# A nanobody interface on a YolD-like protein

The target is a YolD-like protein, or possibly one domain of it: MAKAKVAKRPTRDEFELEELGNQLVDAKNEDSEILLTVWGRSEQVRGVIVNMDSRTRLVHVQDAEVLNKVPFMDIMRVDYPRD

The starting binder is a 126-residue nanobody (VHH): QVQLQESGGGLVAAGGSLRLSCAASGNTSGIYKFGWYRQAPGKERELVASIHILVPPRYADSVKGRFTISRDNAKNTVYLAMASLKPEDTAVYYCAAQVASGGGRRPRRRDDYDYWGQGTQVTVSS

Co-folded model of the target and the binder:
């Protein structure tokens, strides 16, 4: 009987991760509203980055009065809303 | 403007340890990445380690397990702890920093550091 594989977060190489990290830094520095595609979540996280905690590597995204703390390693993609 | 000053270099016997420091001064609030590079005579400058505000630290294969990069944000200082030193580690070590720029910039290439220190010599005797 073949062993079932456990689903896991896609592996990204160091260059892809650095590009993603730089996108988030730029978005915070510009105070841009963003949409984050997050591993394990069906809905994107929308808002403005208000903090990036280097100790925990959590990205703090504010949407009105809701604050989302998203682990960097779970962020798959950064998009900018088109409104 | 940012200035970077390396310290902690010197002569050490093979198998020994050194800790390099890089103190950043000036307008440091936008620094999001530091790197340590080294250059031996007759060779190209190479990445040793880098530390990013979000991305896990990166190391050259030749130093993995022996070197550790860390930062102290309160002191605007980055460190390179070097252990199990080998003669091949002999080089001038440079600190580099990338600063976030406001508006309009494209993602930077990984070697596109804004500021560089003047270097500190590390010599490992056999």
């Amino acid at each position: 009987m073949a062993k079932a594989k456990v689903a896991k977060r896609p592996t990204r190489d160091e260059f892809e991760l650095e590009e993603l990290g730089n996108q988030l830094v730029d978005a915070k520095n510009e105070d841009s509203e963003i949409l984050l595609t997050v591993w394990g979540r069906s809905e994107q996280v929308r808002g403005v980055i208000v903090n990036m905690d280097s100790r925990t590597r959590l990205v703090h995204v504010q949407d009105a009065e809701v604050l989302n703390k998203v682990p960097f390693m779970d962020i798959m993609r950064v998009d900018y809303p088109r409104d | 403007q940012v200035q970077l000053q390396e310290s902690g270099g010197g002569l050490v016997a093979a198998g020994g340890s050194l800790r390099l420091s890089c103190a950043a001064s000036g307008n440091t609030s936008g620094i999001y990445k530091f790197g340590w590079y080294r250059q031996a005579p007759g060779k190209e400058r190479e990445l040793v380690a880098s530390i990013h505000i979000l991305v896990p630290p990166r190391y050259a294969d030749s130093v993995k397990g022996r070197f550790t990069i860390s930062r102290d944000n309160a002191k605007n200082t980055v460190y390179l702890a070097m252990a199990s030193l080998k003669p091949e580690d002999t080089a001038v070590y440079y600190c580099a920093a990338q600063v976030a720029s406001g508006g309009g910039r494209r993602p930077r290439r990984r070697d596109d550091y804004d500021y560089w220190g003047q270097g500190t010599q590390v010599t490992v005797s056999s």

Residues are numbered sequentially along each chain, with no antibody numbering scheme. All structures and binding outcomes here are computed, not measured.

The site lies along a helical stretch of the target, from E14 to N29, which mixes acidic side chains with nonpolar ones such as F15, L17, L24 and V25. Next to it are target M52, R57 and V59 on strands, S54 in a loop, and the helical F72 and M73. The nanobody's CDR2 reaches into the mostly hydrophobic surface where these elements meet, while CDR1 and CDR3 touch the helical stretch. Each variant is built on the incumbent, the best design so far, and compared with it.

## The tip of CDR2

L54W+G103K is predicted to diminish binding severely. In the starting design, binder L54 nestles among target L24, M52, V59 and F72, and its backbone hydrogen-bonds to target R57. G103, in CDR3, only grazes target E30. The variant cannot be placed reliably on the target, so there are no new contacts to inspect. An indole may be too large for the leucine's pocket, although the loss of a flexible glycine could also contribute.

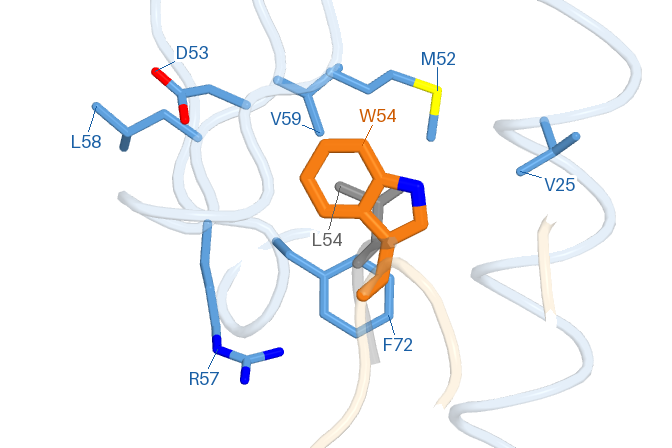
Binder L54W among target M52, R57, V59 and F72, with the old side chain in gray, the new one in orange and target residues in blue. In every panel, a dashed line is a polar contact in that particular model; some don't hold up in repeat predictions, and the text doesn't count them.

L54F+R108D ranks far worse than the incumbent. Binder R108 has only a marginal contact with target N22, and again no dependable binding geometry emerges. Aspartate could be unwelcome near an acidic helix, but the common factor in these two variants is an aromatic ring at 54. I infer that the pocket suits a branched aliphatic side chain.

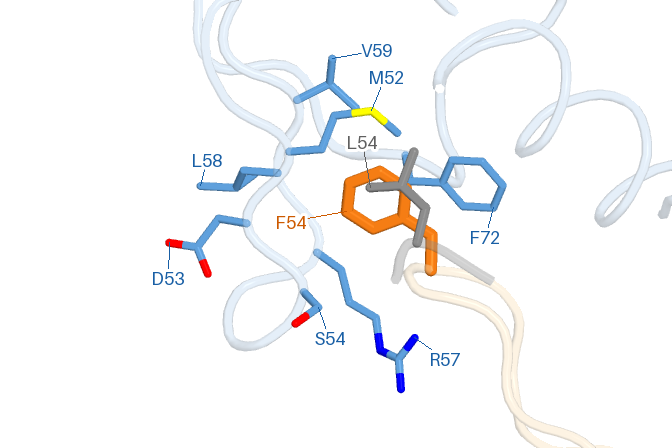
Binder L54F with target M52, S54, R57, V59 and F72.

With Y32F+I53L, the prediction is essentially unchanged. Binder F32 rests on target V25 as the tyrosine does, L53 keeps the isoleucine's contacts with target M52 and S54, and binder V55 picks up target E18. Both substitutions preserve nonpolar bulk, and the tyrosine hydroxyl seems dispensable in this setting. The starting design remains the incumbent.

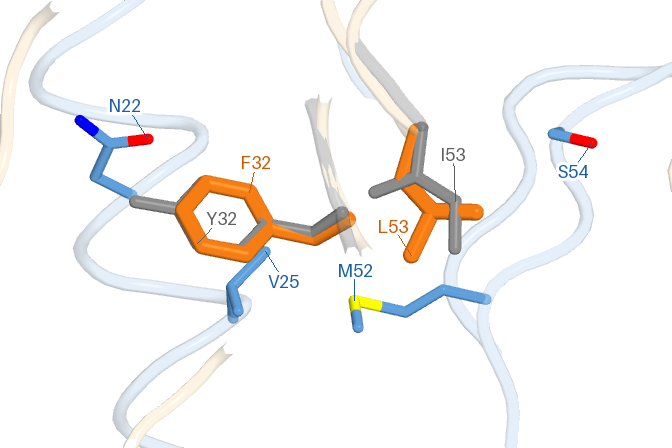
Binder Y32F and I53L beside target N22, V25, M52 and S54.

## The flanks of CDR2 and their neighbors

K33R+P56E comes out behind in the prediction. Binder K33, in CDR1, both lies against target E18 and forms a salt bridge with it; arginine keeps only the salt bridge. At 56, proline's contact with target M73 gives way to a glutamate that just brushes target R57. Binder I53 also moves from target S54 toward V25. Each substitution gives up some close packing, and either could be responsible.

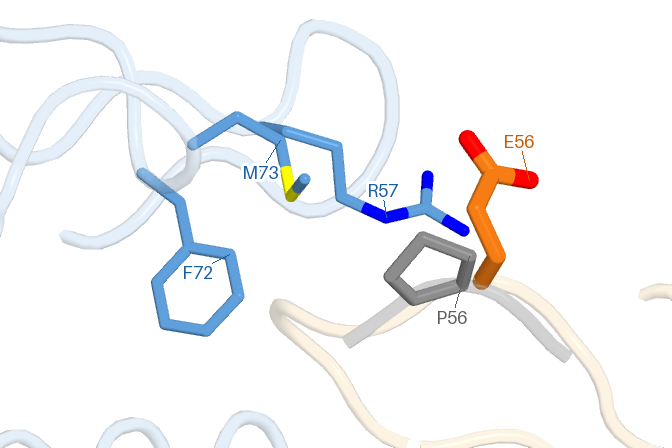
Binder P56E near target R57, F72 and M73.

P56L+P57T is predicted to destabilize the complex greatly. Binder L56 leans on target R57 instead of M73, and T57 loses the faint contact that proline makes with the same arginine. Hydrophobicity at 56 is apparently not enough here. Proline restricts the backbone, so removing two in succession may loosen the turn that presents binder L54 and V55.

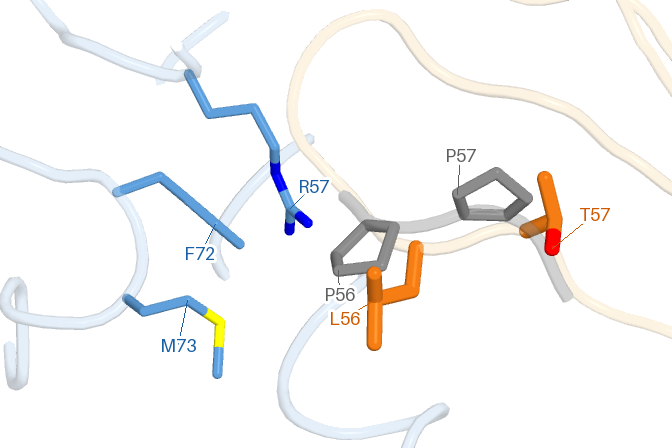
Binder P56L and P57T with target R57, F72 and M73.

For H52M+P56D, the ranking is much worse. Binder H52 sits against target G21 and hydrogen-bonds to N22, whereas methionine contacts target L17 and E18. Binder D56 trades target M73 for a salt bridge with R57. The whole nanobody shifts, and although CDR3 gains contacts with target N22 and V25, binder L54 loses target L24 and V59, and I53 loses S54. The new ion pair appears to be poor compensation for an unseated hydrophobic anchor.

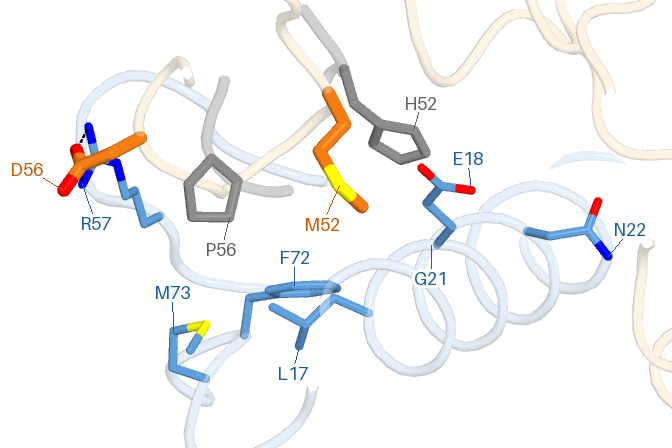
Binder H52M and P56D with target L17, E18, G21, N22, R57 and M73.

## CDR3 and CDR1 along the helix

P57F+A100E falls far behind in the prediction. Binder F57 is as peripheral to target R57 as the proline is. E100 keeps alanine's contact with target N29 and adds a salt bridge to K28, while binder V55 gains target E18. These contacts do not explain the result. A changed CDR2 backbone or an extra carboxylate near an acidic surface might be the cost.

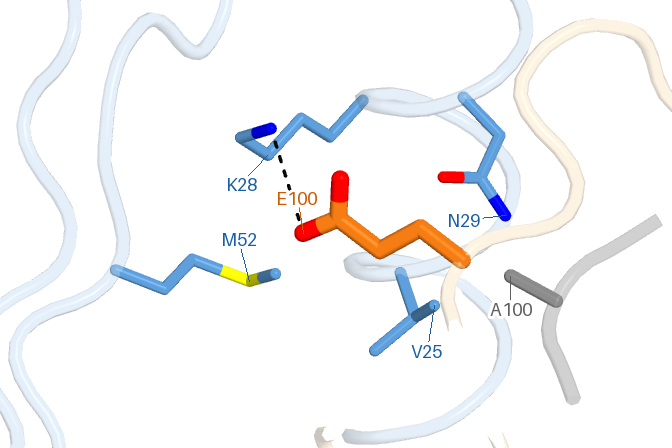
Binder A100E beside target V25, K28, N29 and M52.

I53V+Q98R is predicted to boost binding. The smaller binder V53 still contacts target M52 and S54. Q98 has no consistent partner, and the arginine replacing it only skims target N22. Binder V55 gains target E18, but it also does so in variants that bring no benefit. Valine may let CDR2 settle more comfortably, or the added positive charge may complement the helix; the two effects cannot be separated. This variant becomes the incumbent.

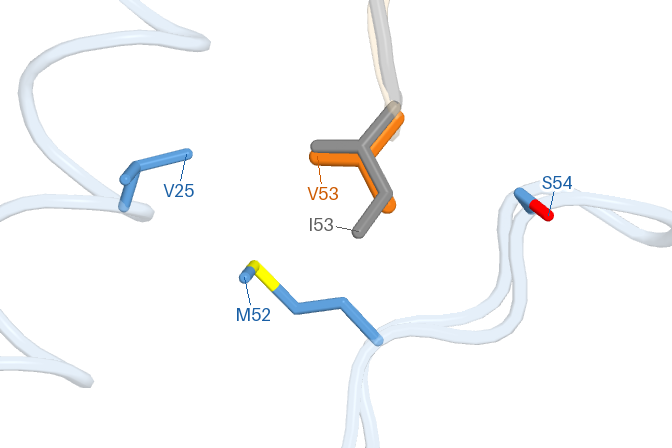
Binder I53V with target V25, M52 and S54.

Y32K+P57I ranks well below the new incumbent. Binder K32 retains target V25, reaches N22 and forms a salt bridge with D26, while I57 stays at the fringe of target R57. Elsewhere, binder R108 gains target F15, R110 pairs with E14, and V53 moves from S54 toward V25. Binder V55 loses target E18, and A100 loses N29. I suspect that the aromatic ring at 32 helps set the nanobody's position on the helix in a way that flexible lysine cannot.

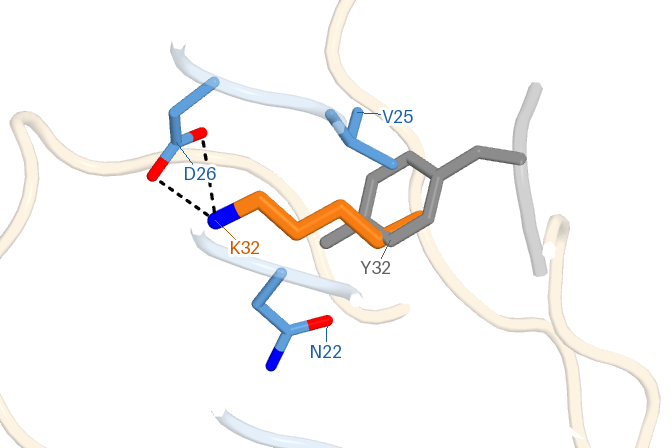
Binder Y32K beside target N22, V25 and D26.

A100P+R110I comes out ahead in the prediction. Binder P100 contacts target V25 as well as the N29 that alanine touches. At 110, isoleucine keeps arginine's contact with target E18 and adds F15. Both substitutions put nonpolar surface against nonpolar parts of the helix, and proline may also stiffen CDR3. Neither can be credited alone, and both pass into the incumbent alongside I53V+Q98R.

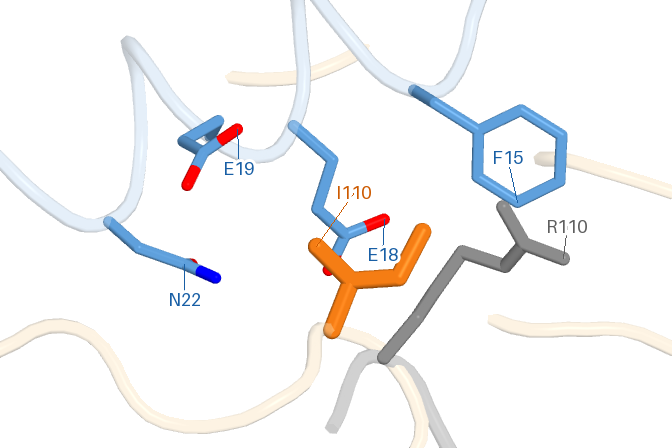
Binder R110I with target F15, E18, E19 and N22.

## Where the loops meet the helical face

V53R+R58S is predicted to weaken binding sharply. Binder R53 still lies against target M52 and S54, but brings a charge to the edge of the hydrophobic patch. Binder R58 rests on target E14 and forms salt bridges with E14 and E18; serine offers just a hydrogen bond to E14. Binder V55 also loses target E18. The missing salt bridges are the most visible cost, though the arginine at 53 may share the blame.

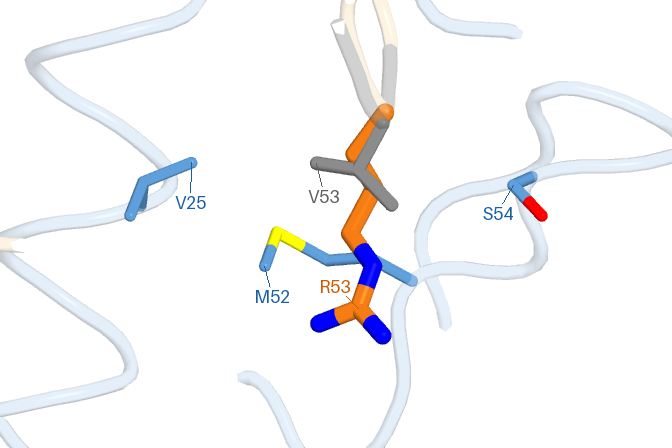
Binder V53R near target V25, M52 and S54.

V55F+R105I ranks far worse. In the incumbent, binder V55 fits between target L17, E18 and F72, with a backbone hydrogen bond to target R57, while R105 has no persistent partner. The variant yields no trustworthy docked arrangement. Phenylalanine probably crowds a space sized for valine, although R105I could affect CDR3 indirectly.

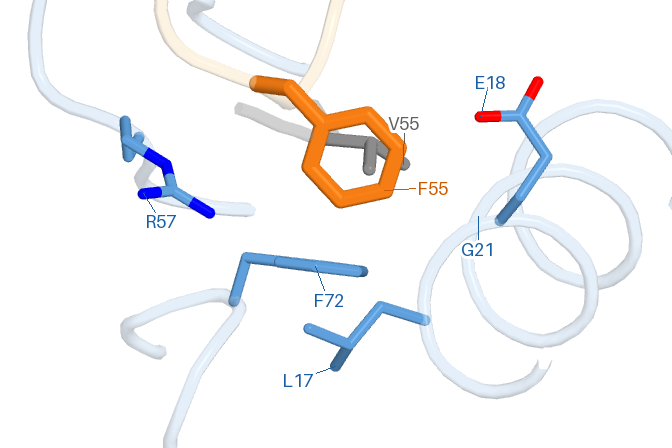
Binder V55F among target L17, E18, G21, R57 and F72.

Y32N+R105I is predicted to destabilize the complex substantially. Binder N32 still touches target V25 and adds a hydrogen bond to N22, and position 105 stays clear of the target. In CDR2, V53 loses target S54 and V55 loses E18, just as in the Y32K variant. That recurrence supports a positioning role for the ring at 32, with the caveat that R105I is again present.

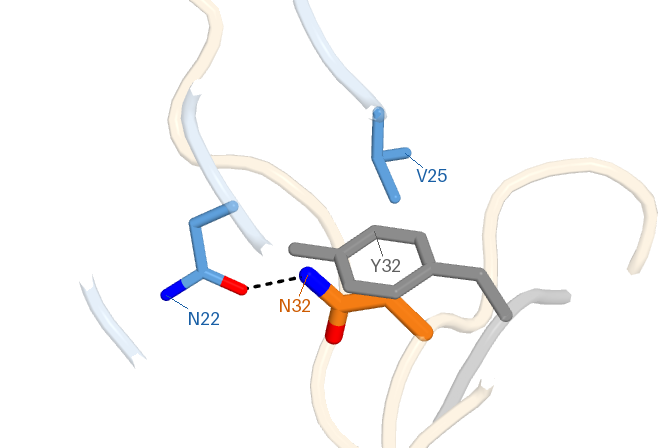
Binder Y32N with target N22 and V25.

H52F+G104F lands a long way behind in the prediction. It replaces the binder histidine that contacts target G21 and N22, along with a glycine that scarcely reaches target E30, and no reliable complex is modelled. Like methionine, phenylalanine cannot reproduce the histidine's hydrogen bond, and its ring may fit poorly against the helix. A bulky residue at 104 could also distort CDR3.

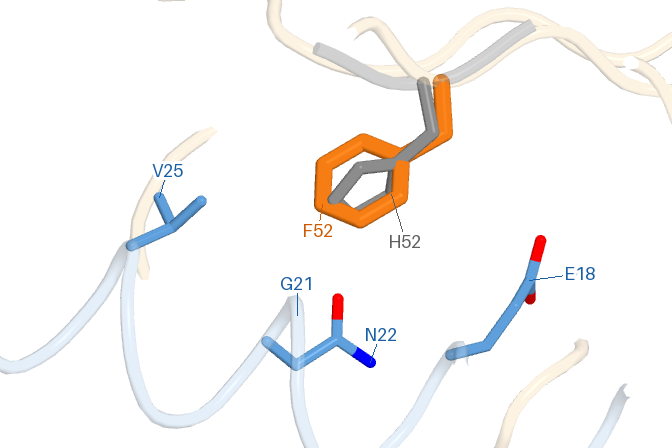
Binder H52F beside target E18, G21, N22 and V25.

## The acidic patch and its surroundings

P57I+I110V ranks better than the incumbent. Binder I57, like proline, only brushes target R57. V110 keeps target F15 and E18 and adds E19. Binder Y32 now lies against target N22 and hydrogen-bonds to it, while the framework residue N73 loses a hydrogen bond to target S54. The shorter valine may allow a closer approach to the helix, though its effect is not isolated. Proline at 57 is evidently not essential, which makes Y32K the likelier problem in the earlier pairing with P57I. Both substitutions are carried forward.

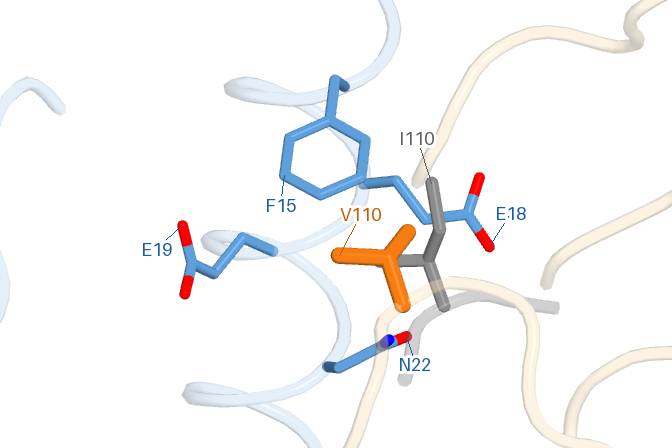
Binder I110V with target F15, E18, E19 and N22.

K33R+I57P is predicted to diminish binding. Binder R33 preserves both the close contact and the salt bridge with target E18, and the restored proline remains marginal to target R57, so the contacts offer no explanation. Both variants containing K33R rank worse, which hints at a preference for lysine, but undoing P57I may matter too.

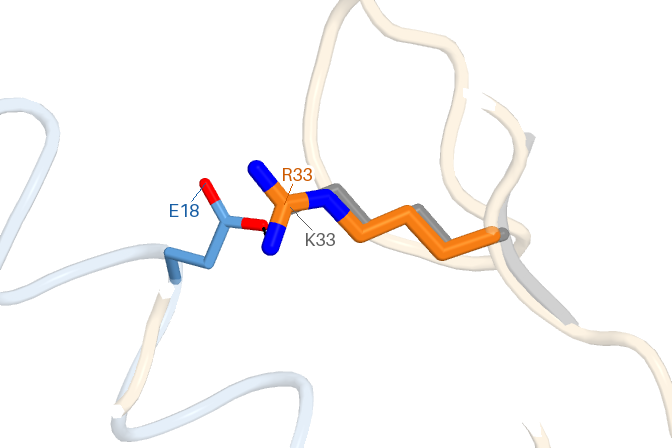
Binder K33R with target E18.

V55Y+S101Y ranks much worse. It alters the binder valine lodged against target L17, E18 and F72, and a serine whose backbone hydrogen-bonds to target D26. The modelling finds no convincing placement for this variant. As with V55F, an aromatic ring at 55 probably overfills the space, though the tyrosine at 101 may add strain of its own.

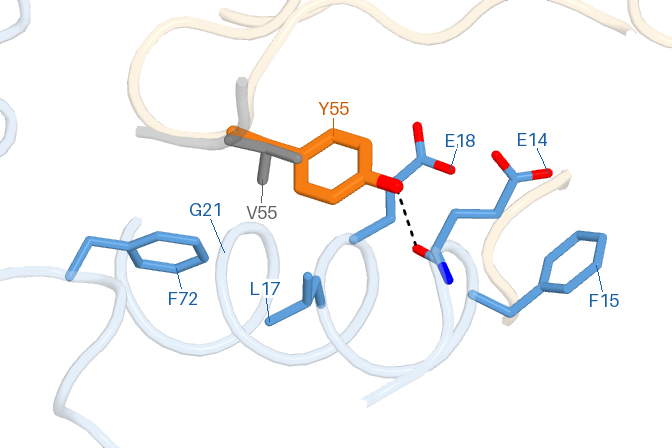
Binder V55Y among target E14, F15, L17, E18, G21 and F72.

## The interface as a whole

The best design carries I53V+P57I+Q98R+A100P+R110V. It ranks far better than the starting nanobody, and its interface is predicted with confidence.

Its sequence is: QVQLQESGGGLVAAGGSLRLSCAASGNTSGIYKFGWYRQAPGKERELVASIHVLVPIRYADSVKGRFTISRDNAKNTVYLAMASLKPEDTAVYYCAARVPSGGGRRPRRVDDYDYWGQGTQVTVSS

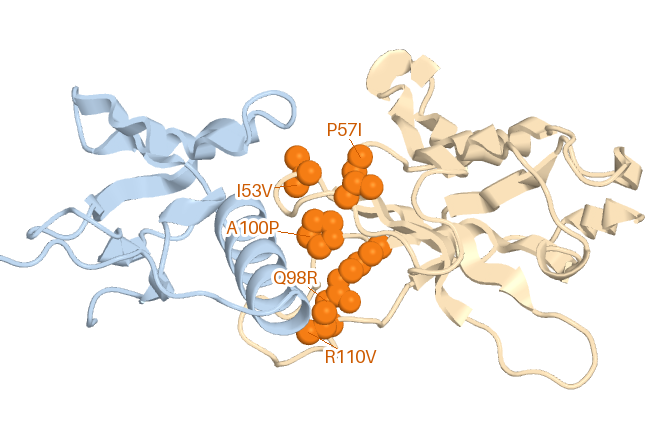
The whole final complex, with the target in pale blue, the binder in pale orange and side chains that differ from the start as orange spheres.

The predictions favor a compact, aliphatic CDR2 tip. Binder L54 fills the pocket of target L24, M52, V59 and F72, and V55 fits against target L17, E18 and F72. On either side, a modest aliphatic residue at 53 covers target M52 and S54, and P56 meets target M73. Position 57 is peripheral and accepts isoleucine.

Along the helix, they favor histidine at 52 for target G21 and N22, and an aromatic ring at 32 over target V25. Binder K33 and R58 supply positive charge to target E18 and E14, respectively. In CDR3, compact nonpolar side chains do well, with P100 on target V25 and N29, and V110 on target F15, E18 and E19.

Because every variant changes two positions, the cautions are inferences. The predictions argue against aromatic rings at 54 or 55, against replacing H52, P56 or R58, and against a polar, nonaromatic residue at 32. They also give little reward for a new salt bridge at the rim, particularly when it comes at the expense of existing packing.